User: The target is a bacterial anti-sigma factor antagonist.

Target sequence: MFSMQLEPHGVVRLTGRLDASEADRAIDGLDAITGPVTLDCSNLEYISSAGLSVMLVTHRRLRAAGHALRLTNLQPRVRNVFTYAGLHRVLQIE

Starting nanobody, numbered sequentially along the chain: QVQLVETGGGLVQPGGSLRLSCTASGFTFSTNFMTWYRQAPGKQRELVAVILPDGDPTNYTDSVRGRFTISRDNTKNMVYLQMNSLKPEDTAVYYCNVLMGDSWGQGTQVTVSS

The predicted pose of the binder on its target:
Amino acid sequence: MFSMQLEPHGVVRLTGRLDASEADRAIDGLDAITGPVTLDCSNLEYISSAGLSVMLVTHRRLRAAGHALRLTNLQPRVRNVFTYAGLHRVLQIE
Amino acid sequence: QVQLVETGGGLVQPGGSLRLSCTASGFTFSTNFMTWYRQAPGKQRELVAVILPDGDPTNYTDSVRGRFTISRDNTKNMVYLQMNSLKPEDTAVYYCNVLMGDSWGQGTQVTVSS
Repeated sequence: MFSMQLEPHGVVRLTGRLDASEADRAIDGLDAITGPVTLDCSNLEYISSAGLSVMLVTHRRLRAAGHALRLTNLQPRVRNVFTYAGLHRVLQIE
Repeated sequence: QVQLVETGGGLVQPGGSLRLSCTASGFTFSTNFMTWYRQAPGKQRELVAVILPDGDPTNYTDSVRGRFTISRDNTKNMVYLQMNSLKPEDTAVYYCNVLMGDSWGQGTQVTVSS
């Protein structure tokens, strides 16, 4: 189960498991946000390769528009996936 | 069903070169990070290289950086590993996979020996 909840100040809370079955819906939801985005990943429990691609696609879209994508509160196991993929050198992960 | 077929391994002398190929099916290839791993005798499988969906490499293990190059062809659902300046410690079975994937091919043996 995966959900996104839009909160004030450009924050999107991610909850559950972002995998291939959810990737298109996640992109569509994030495409609705034209300004800077902060992803609160405190409830994100799992991310697959397709889920990492959502982050990369969104990052590139926002960067082209002059806006940042920031990821916050990654749980240790999920943070390790980003590091293993090398995305800590690409994305703003706090 | 995910299927991964690795080819291109062989016996090569130190300093030599090999190019590995991987044909992938059973998933949407063009939207996934792809990886090469290797497993030497008596060791755990280790990451070698990671490539983004659009073809930019993102990570290499330190021991191969500058010598190995990962690449992909999304029109053919293929991933490649160009291995230059091979060393005996590169001897291993090499596997490709989707990053975080749990389905494995048979791998392809690379042996670097004089």

Model: All structures and binding outcomes here are computational estimates, and none has been measured.

User: The reference is the best design so far, initially the starting nanobody. With L99T, is binding tightened or loosened?

Model: Loosened, by the look of the prediction. In the reference, L99 in the binder's CDR3 rests against target Y84 and A85. Threonine is shorter and more polar, so it probably covers that hydrophobic surface less well, though the candidate has no reliable pose to confirm this.

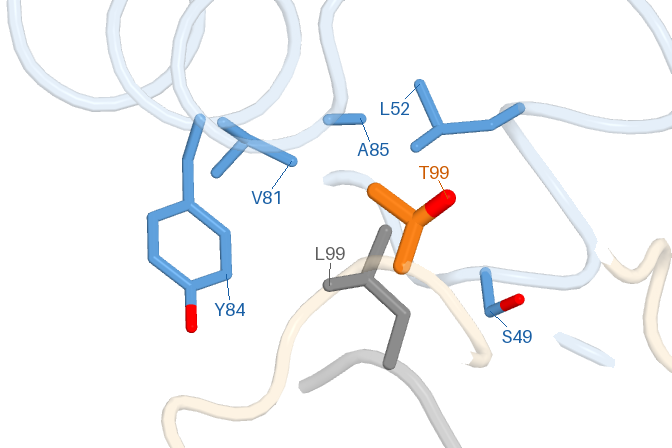
L99T near target L52, V81, Y84 and A85, with the old side chain gray, the new one orange and target residues blue. These views use one predicted model apiece and draw its polar contacts as dashes; the text counts only contacts that most of the models share.

User: With N59M, does the binder become less sticky toward the target?

Model: Yes, it is predicted to be less sticky. N59 in CDR2 hydrogen-bonds to target R89 and the backbone of Y84, and lies against G86. The candidate's placement is uncertain, but methionine lacks the amide group that presumably suits these polar partners.

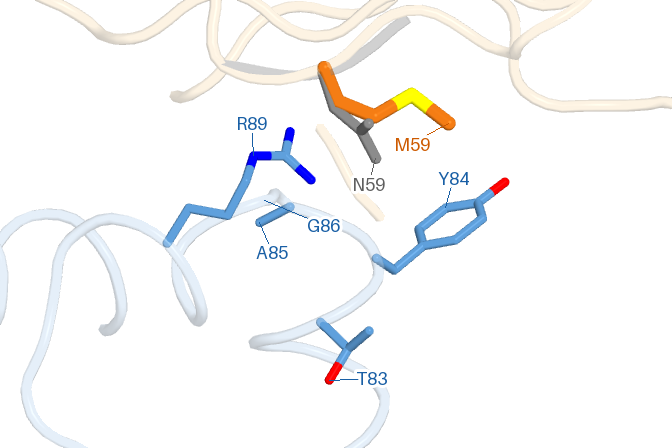
N59M laid onto the reference pose, near target Y84, G86 and R89.

User: What is the expected outcome of N32Y, V50I and T58S together?

Model: Likely impaired relative to the reference. N32 in CDR1 hydrogen-bonds to target S49. In CDR2, V50 touches target A85, while T58 hydrogen-bonds to the A85 backbone and, through its own backbone, to R89. With three swaps and no dependable pose, the blame cannot be assigned.

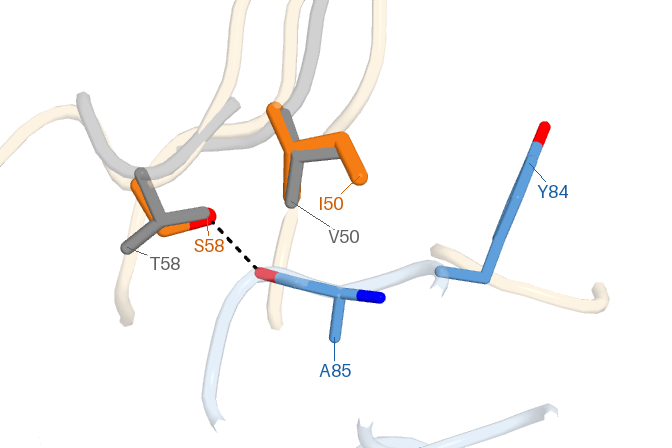
T58S and V50I near target Y84 and A85.

User: Does T58W make this a weaker binder?

Model: Yes, weaker in the prediction. Tryptophan removes the small hydroxyl-bearing side chain that suits a hydrogen bond to the target's A85 backbone. Its bulk may also crowd this close approach, although no clear binding arrangement emerges.

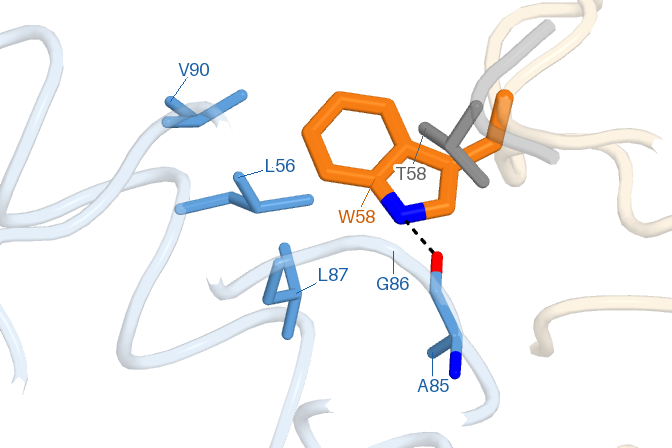
T58W near target L56, A85, G86, L87 and V90.

User: I only have budget for candidates that improve binding. Does V50I alone qualify?

Model: It doesn't; predicted binding goes down. Isoleucine is just one carbon larger than valine, so the space against target A85 may be tight. That is an inference, since the candidate does not dock convincingly.

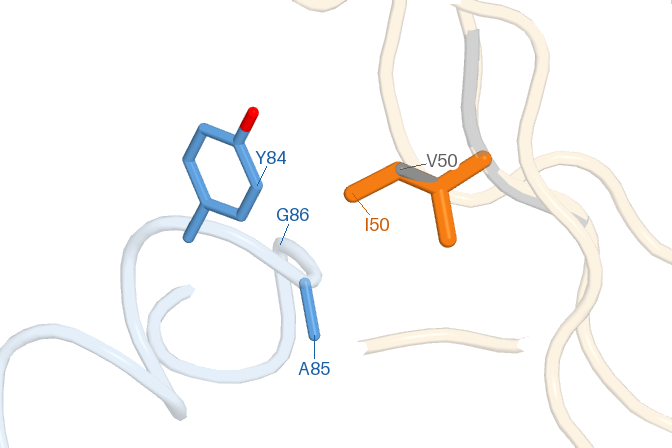
V50I laid onto the reference pose, near target Y84, A85 and G86.

User: Is the pair T31R and V50G deleterious to binding?

Model: Yes, it is predicted to be deleterious. T31 in CDR1 uses its backbone to hydrogen-bond to target S53, and arginine adds a long, charged side chain there. Glycine removes the side chain that meets target A85. Either swap could be responsible, and the pose is too uncertain to separate them.

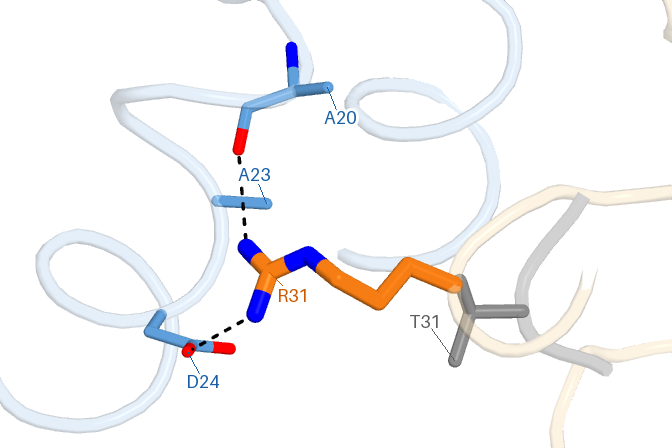
T31R near target A20, A23 and D24.

User: With F33S, is binding tightened or loosened?

Model: Seemingly neither, as computed. F33 in CDR1 lies against target L52, S53, A85 and L87, and its backbone bonds to S49. Losing such a ring might be expected to hurt, so the contacts don't explain the tie. The candidate has no trustworthy pose, and the reference stays.

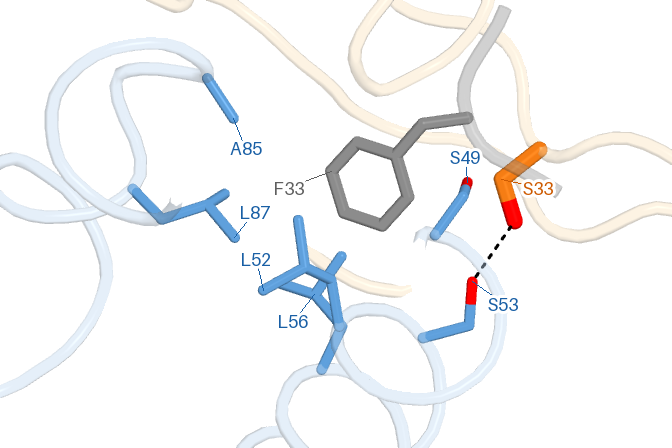
F33S near target S49, L52, S53, L56, A85 and L87.

User: With T31I and N32E, does the binder become less sticky?

Model: No, it is predicted to become stickier. I31 keeps the backbone hydrogen bond to target S53, and E32 bonds to target S49 as asparagine does. Isoleucine adds hydrophobic surface and glutamate is a strong hydrogen-bond acceptor, but the similar contacts do not reveal which helps. Both swaps enter the reference.

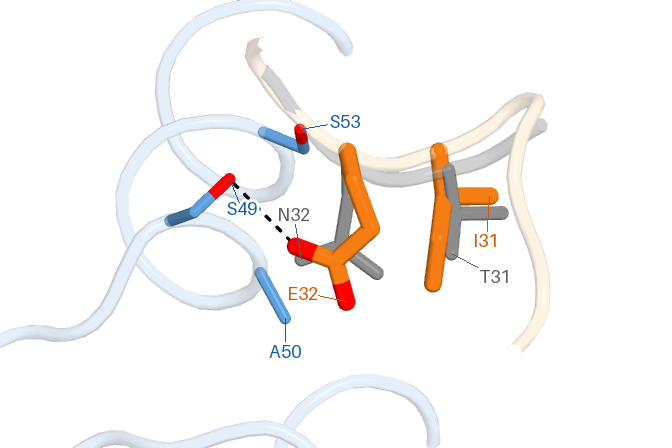
T31I and N32E near target S49, A50 and S53.

User: Report the expected outcome of F33I, P53D and L99Y combined.

Model: Likely much improved relative to the reference. I33 keeps the backbone bond to target S49 and the contact with target L52, giving up the ring's wider packing. In CDR2, P53 only grazes the target, whereas D53 forms a salt bridge with target R60. Y99 retains leucine's contacts with target Y84 and A85, adds target L52 and V81, and hydrogen-bonds to the backbones of V81 and A85.

Elsewhere, binder E32 gains a bond to the target's A50 backbone, and binder L52 reaches target L87. The smaller I33 may make room for tyrosine, but no swap can take sole credit. All three are carried forward.

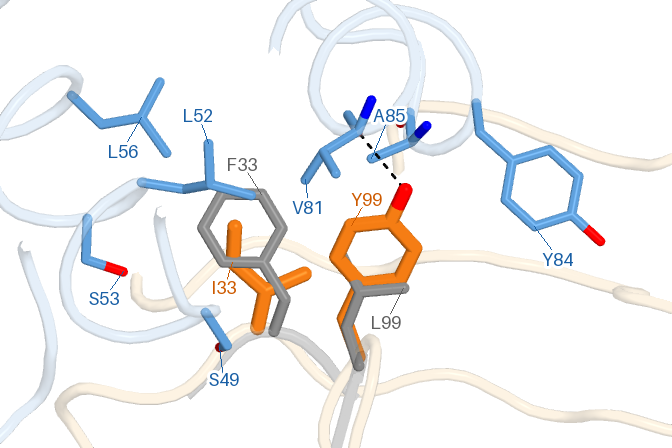
F33I and L99Y near target S49, L52, V81, Y84 and A85.

User: Does the binder swap L52F make it weaker?

Model: Yes, far weaker by prediction. This CDR2 leucine nestles against target L56 and L87. A larger, rigid ring probably fits poorly between them despite being hydrophobic too, and the candidate loses any well-defined pose.

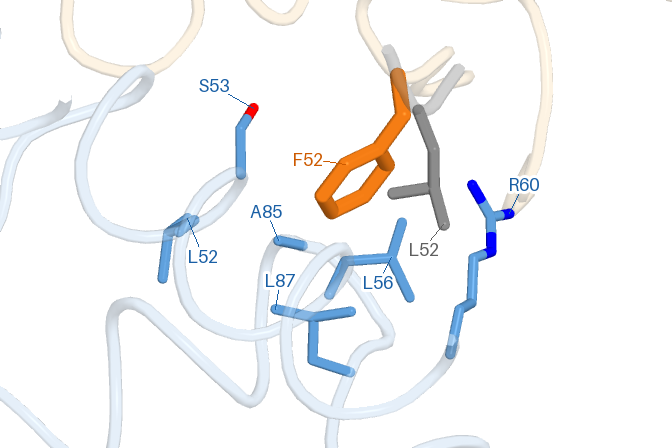
Binder L52F near target L52, L56, R60 and L87.

User: Does I31N qualify as an improvement?

Model: It doesn't; computed binding drops sharply. In the current reference, I31 touches target A50 besides making its backbone bond to S53. Polar asparagine is plausibly a poor partner for the alanine's methyl group, though its position cannot be modelled reliably.

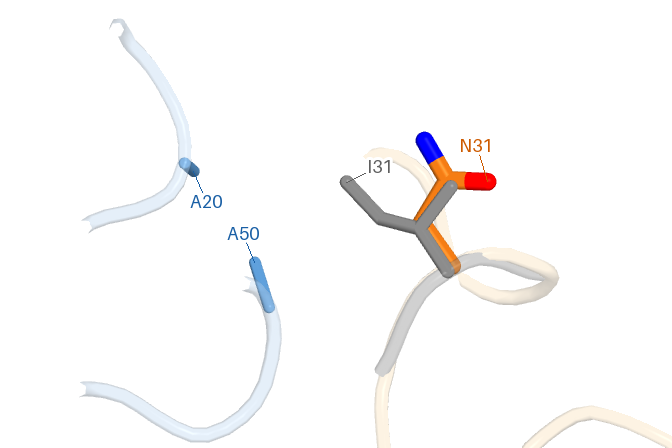
I31N laid onto the reference pose, near target A20 and A50.

User: Are Y99F and M100W together deleterious?

Model: Yes, strongly so in the prediction. F99 still meets target L52, V81, Y84 and A85, but without the hydroxyl it loses the hydrogen bonds to the V81 and A85 backbones. Next to it in CDR3, W100 touches target V81 just as methionine does. The lost bonds are the likelier cause, but this pair cannot rule out tryptophan.

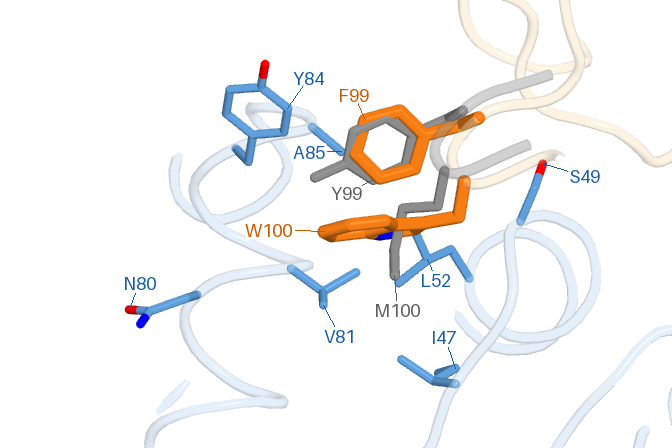
Y99F and M100W near target L52, V81, Y84 and A85.

User: With M100G, is binding tightened or loosened?

Model: Tightened, going by the model. Methionine rests on target V81, while glycine makes no lasting contact, so the contacts alone don't explain the gain. Perhaps a smaller, more flexible residue lets CDR3 settle around Y99. G100 joins the reference.

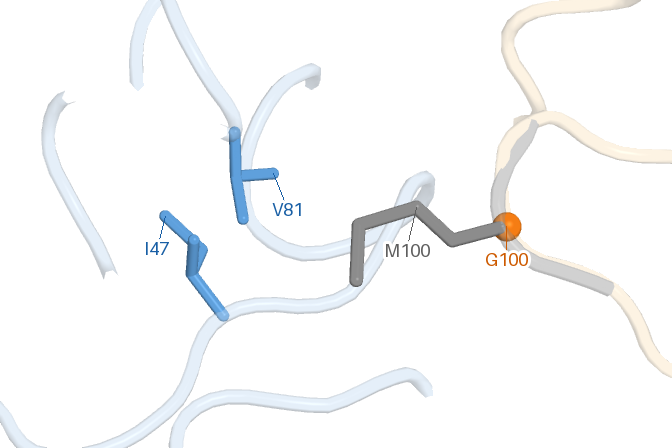
M100G near target I47 and V81.

User: With D54S, does the binder become less sticky?

Model: Yes, it is expected to be much less sticky. D54 in CDR2 lies against target R60 and forms a salt bridge with it. Neutral serine cannot replace that charge pairing, and the pose becomes uncertain. The neighboring D53 apparently is not enough by itself.

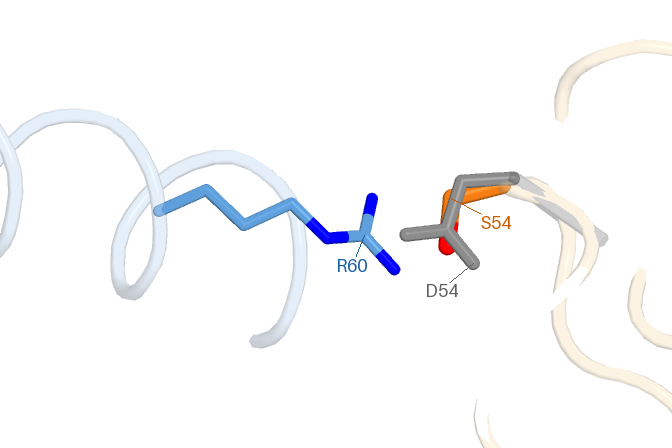
D54S laid onto the reference pose, near target R60.

User: What is the expected outcome of I33K?

Model: Likely severely impaired relative to the reference. I33 sits against target L52, and lysine would bring a positive charge into largely hydrophobic surroundings. With no credible pose this remains an inference, but charge could explain why lysine fares badly where neutral serine is tolerated in the starting design.

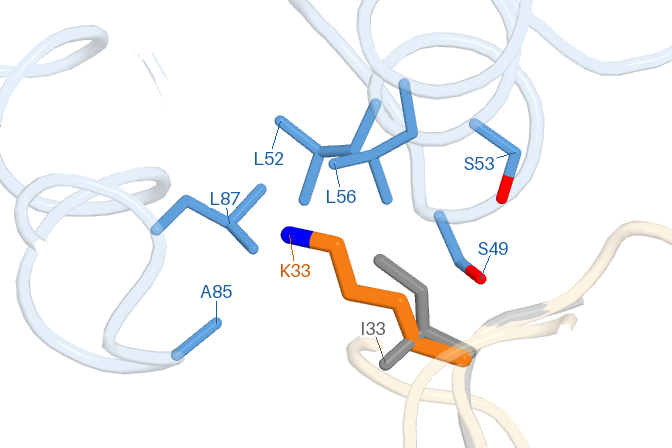
I33K laid onto the reference pose, near target S49, L52, L56 and L87.

User: Does Y99F on its own make this a weaker binder?

Model: Yes, a far weaker one, as modelled. The ring still contacts target L52, Y84 and A85, but loses its packing on V81 and the hydrogen bonds to the V81 and A85 backbones. Only the hydroxyl is removed, which points to it as an anchor and suggests that tryptophan is not needed to explain the earlier pair's decline.

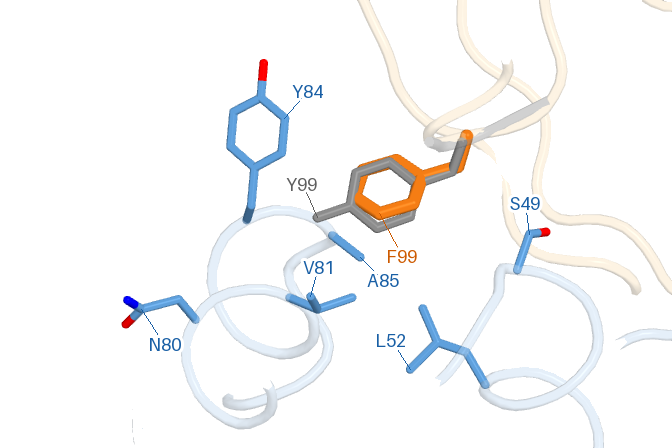
Y99F near target L52, V81, Y84 and A85.

User: Does V98I earn a place in my budget?

Model: It qualifies; predicted binding goes up. Both valine and isoleucine at this CDR3 position only brush target S49, so no new contact accounts for the gain. The extra carbon might help support the loop beside Y99. The swap is kept.

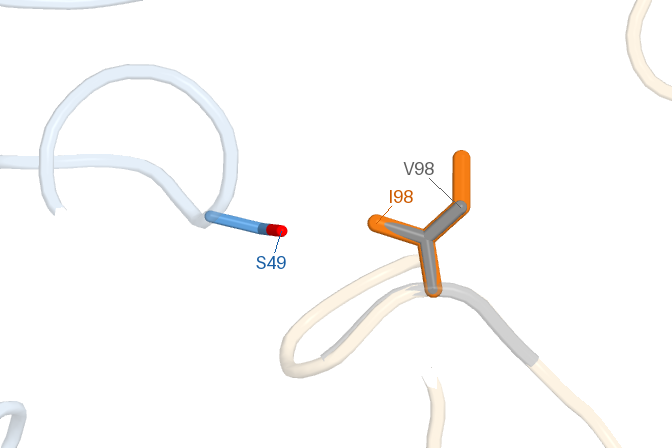
V98I near target S49.

User: Which design is best overall, and what does this target want from a binder?

Model: The best carries T31I, N32E, F33I, P53D, V98I, L99Y and M100G. It is predicted to bind far better than the start, with a confidently modelled interface.

Final sequence: QVQLVETGGGLVQPGGSLRLSCTASGFTFSIEIMTWYRQAPGKQRELVAVILDDGDPTNYTDSVRGRFTISRDNTKNMVYLQMNSLKPEDTAVYYCNIYGGDSWGQGTQVTVSS

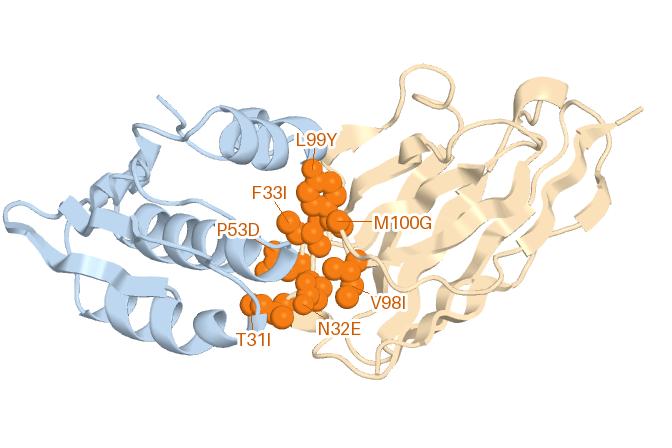
The whole final complex, with the target pale blue, the binder pale orange and side chains that differ from the start as orange spheres.

The predictions favor a binder that covers the target's hydrophobic helical surface and secures it with well-placed polar groups. Position 99 calls for tyrosine, whose ring meets target L52, V81, Y84 and A85 while its hydroxyl reaches the backbone. Beside it, isoleucine at 98 and glycine at 100 are preferred, for reasons that remain unclear.

In CDR2, the favored design pairs acidic D53 and D54 with target R60, with the evidence clearest for D54. Modest aliphatic side chains suit binder V50, against target A85, and binder L52, against target L56 and L87. Small, polar T58 and N59 bond to the target backbone at A85 and Y84. In CDR1, hydrophobic I31 and I33 flank E32, and together they hydrogen-bond to target S49, A50 and S53. Framework L47 also rests on target Y84, though no swap tests it.

The predictions argue against extra bulk at binder positions 50, 52 and 58, asparagine at 31, lysine at 33, and removing the charge at 54, the amide at 59 or the tyrosine hydroxyl at 99.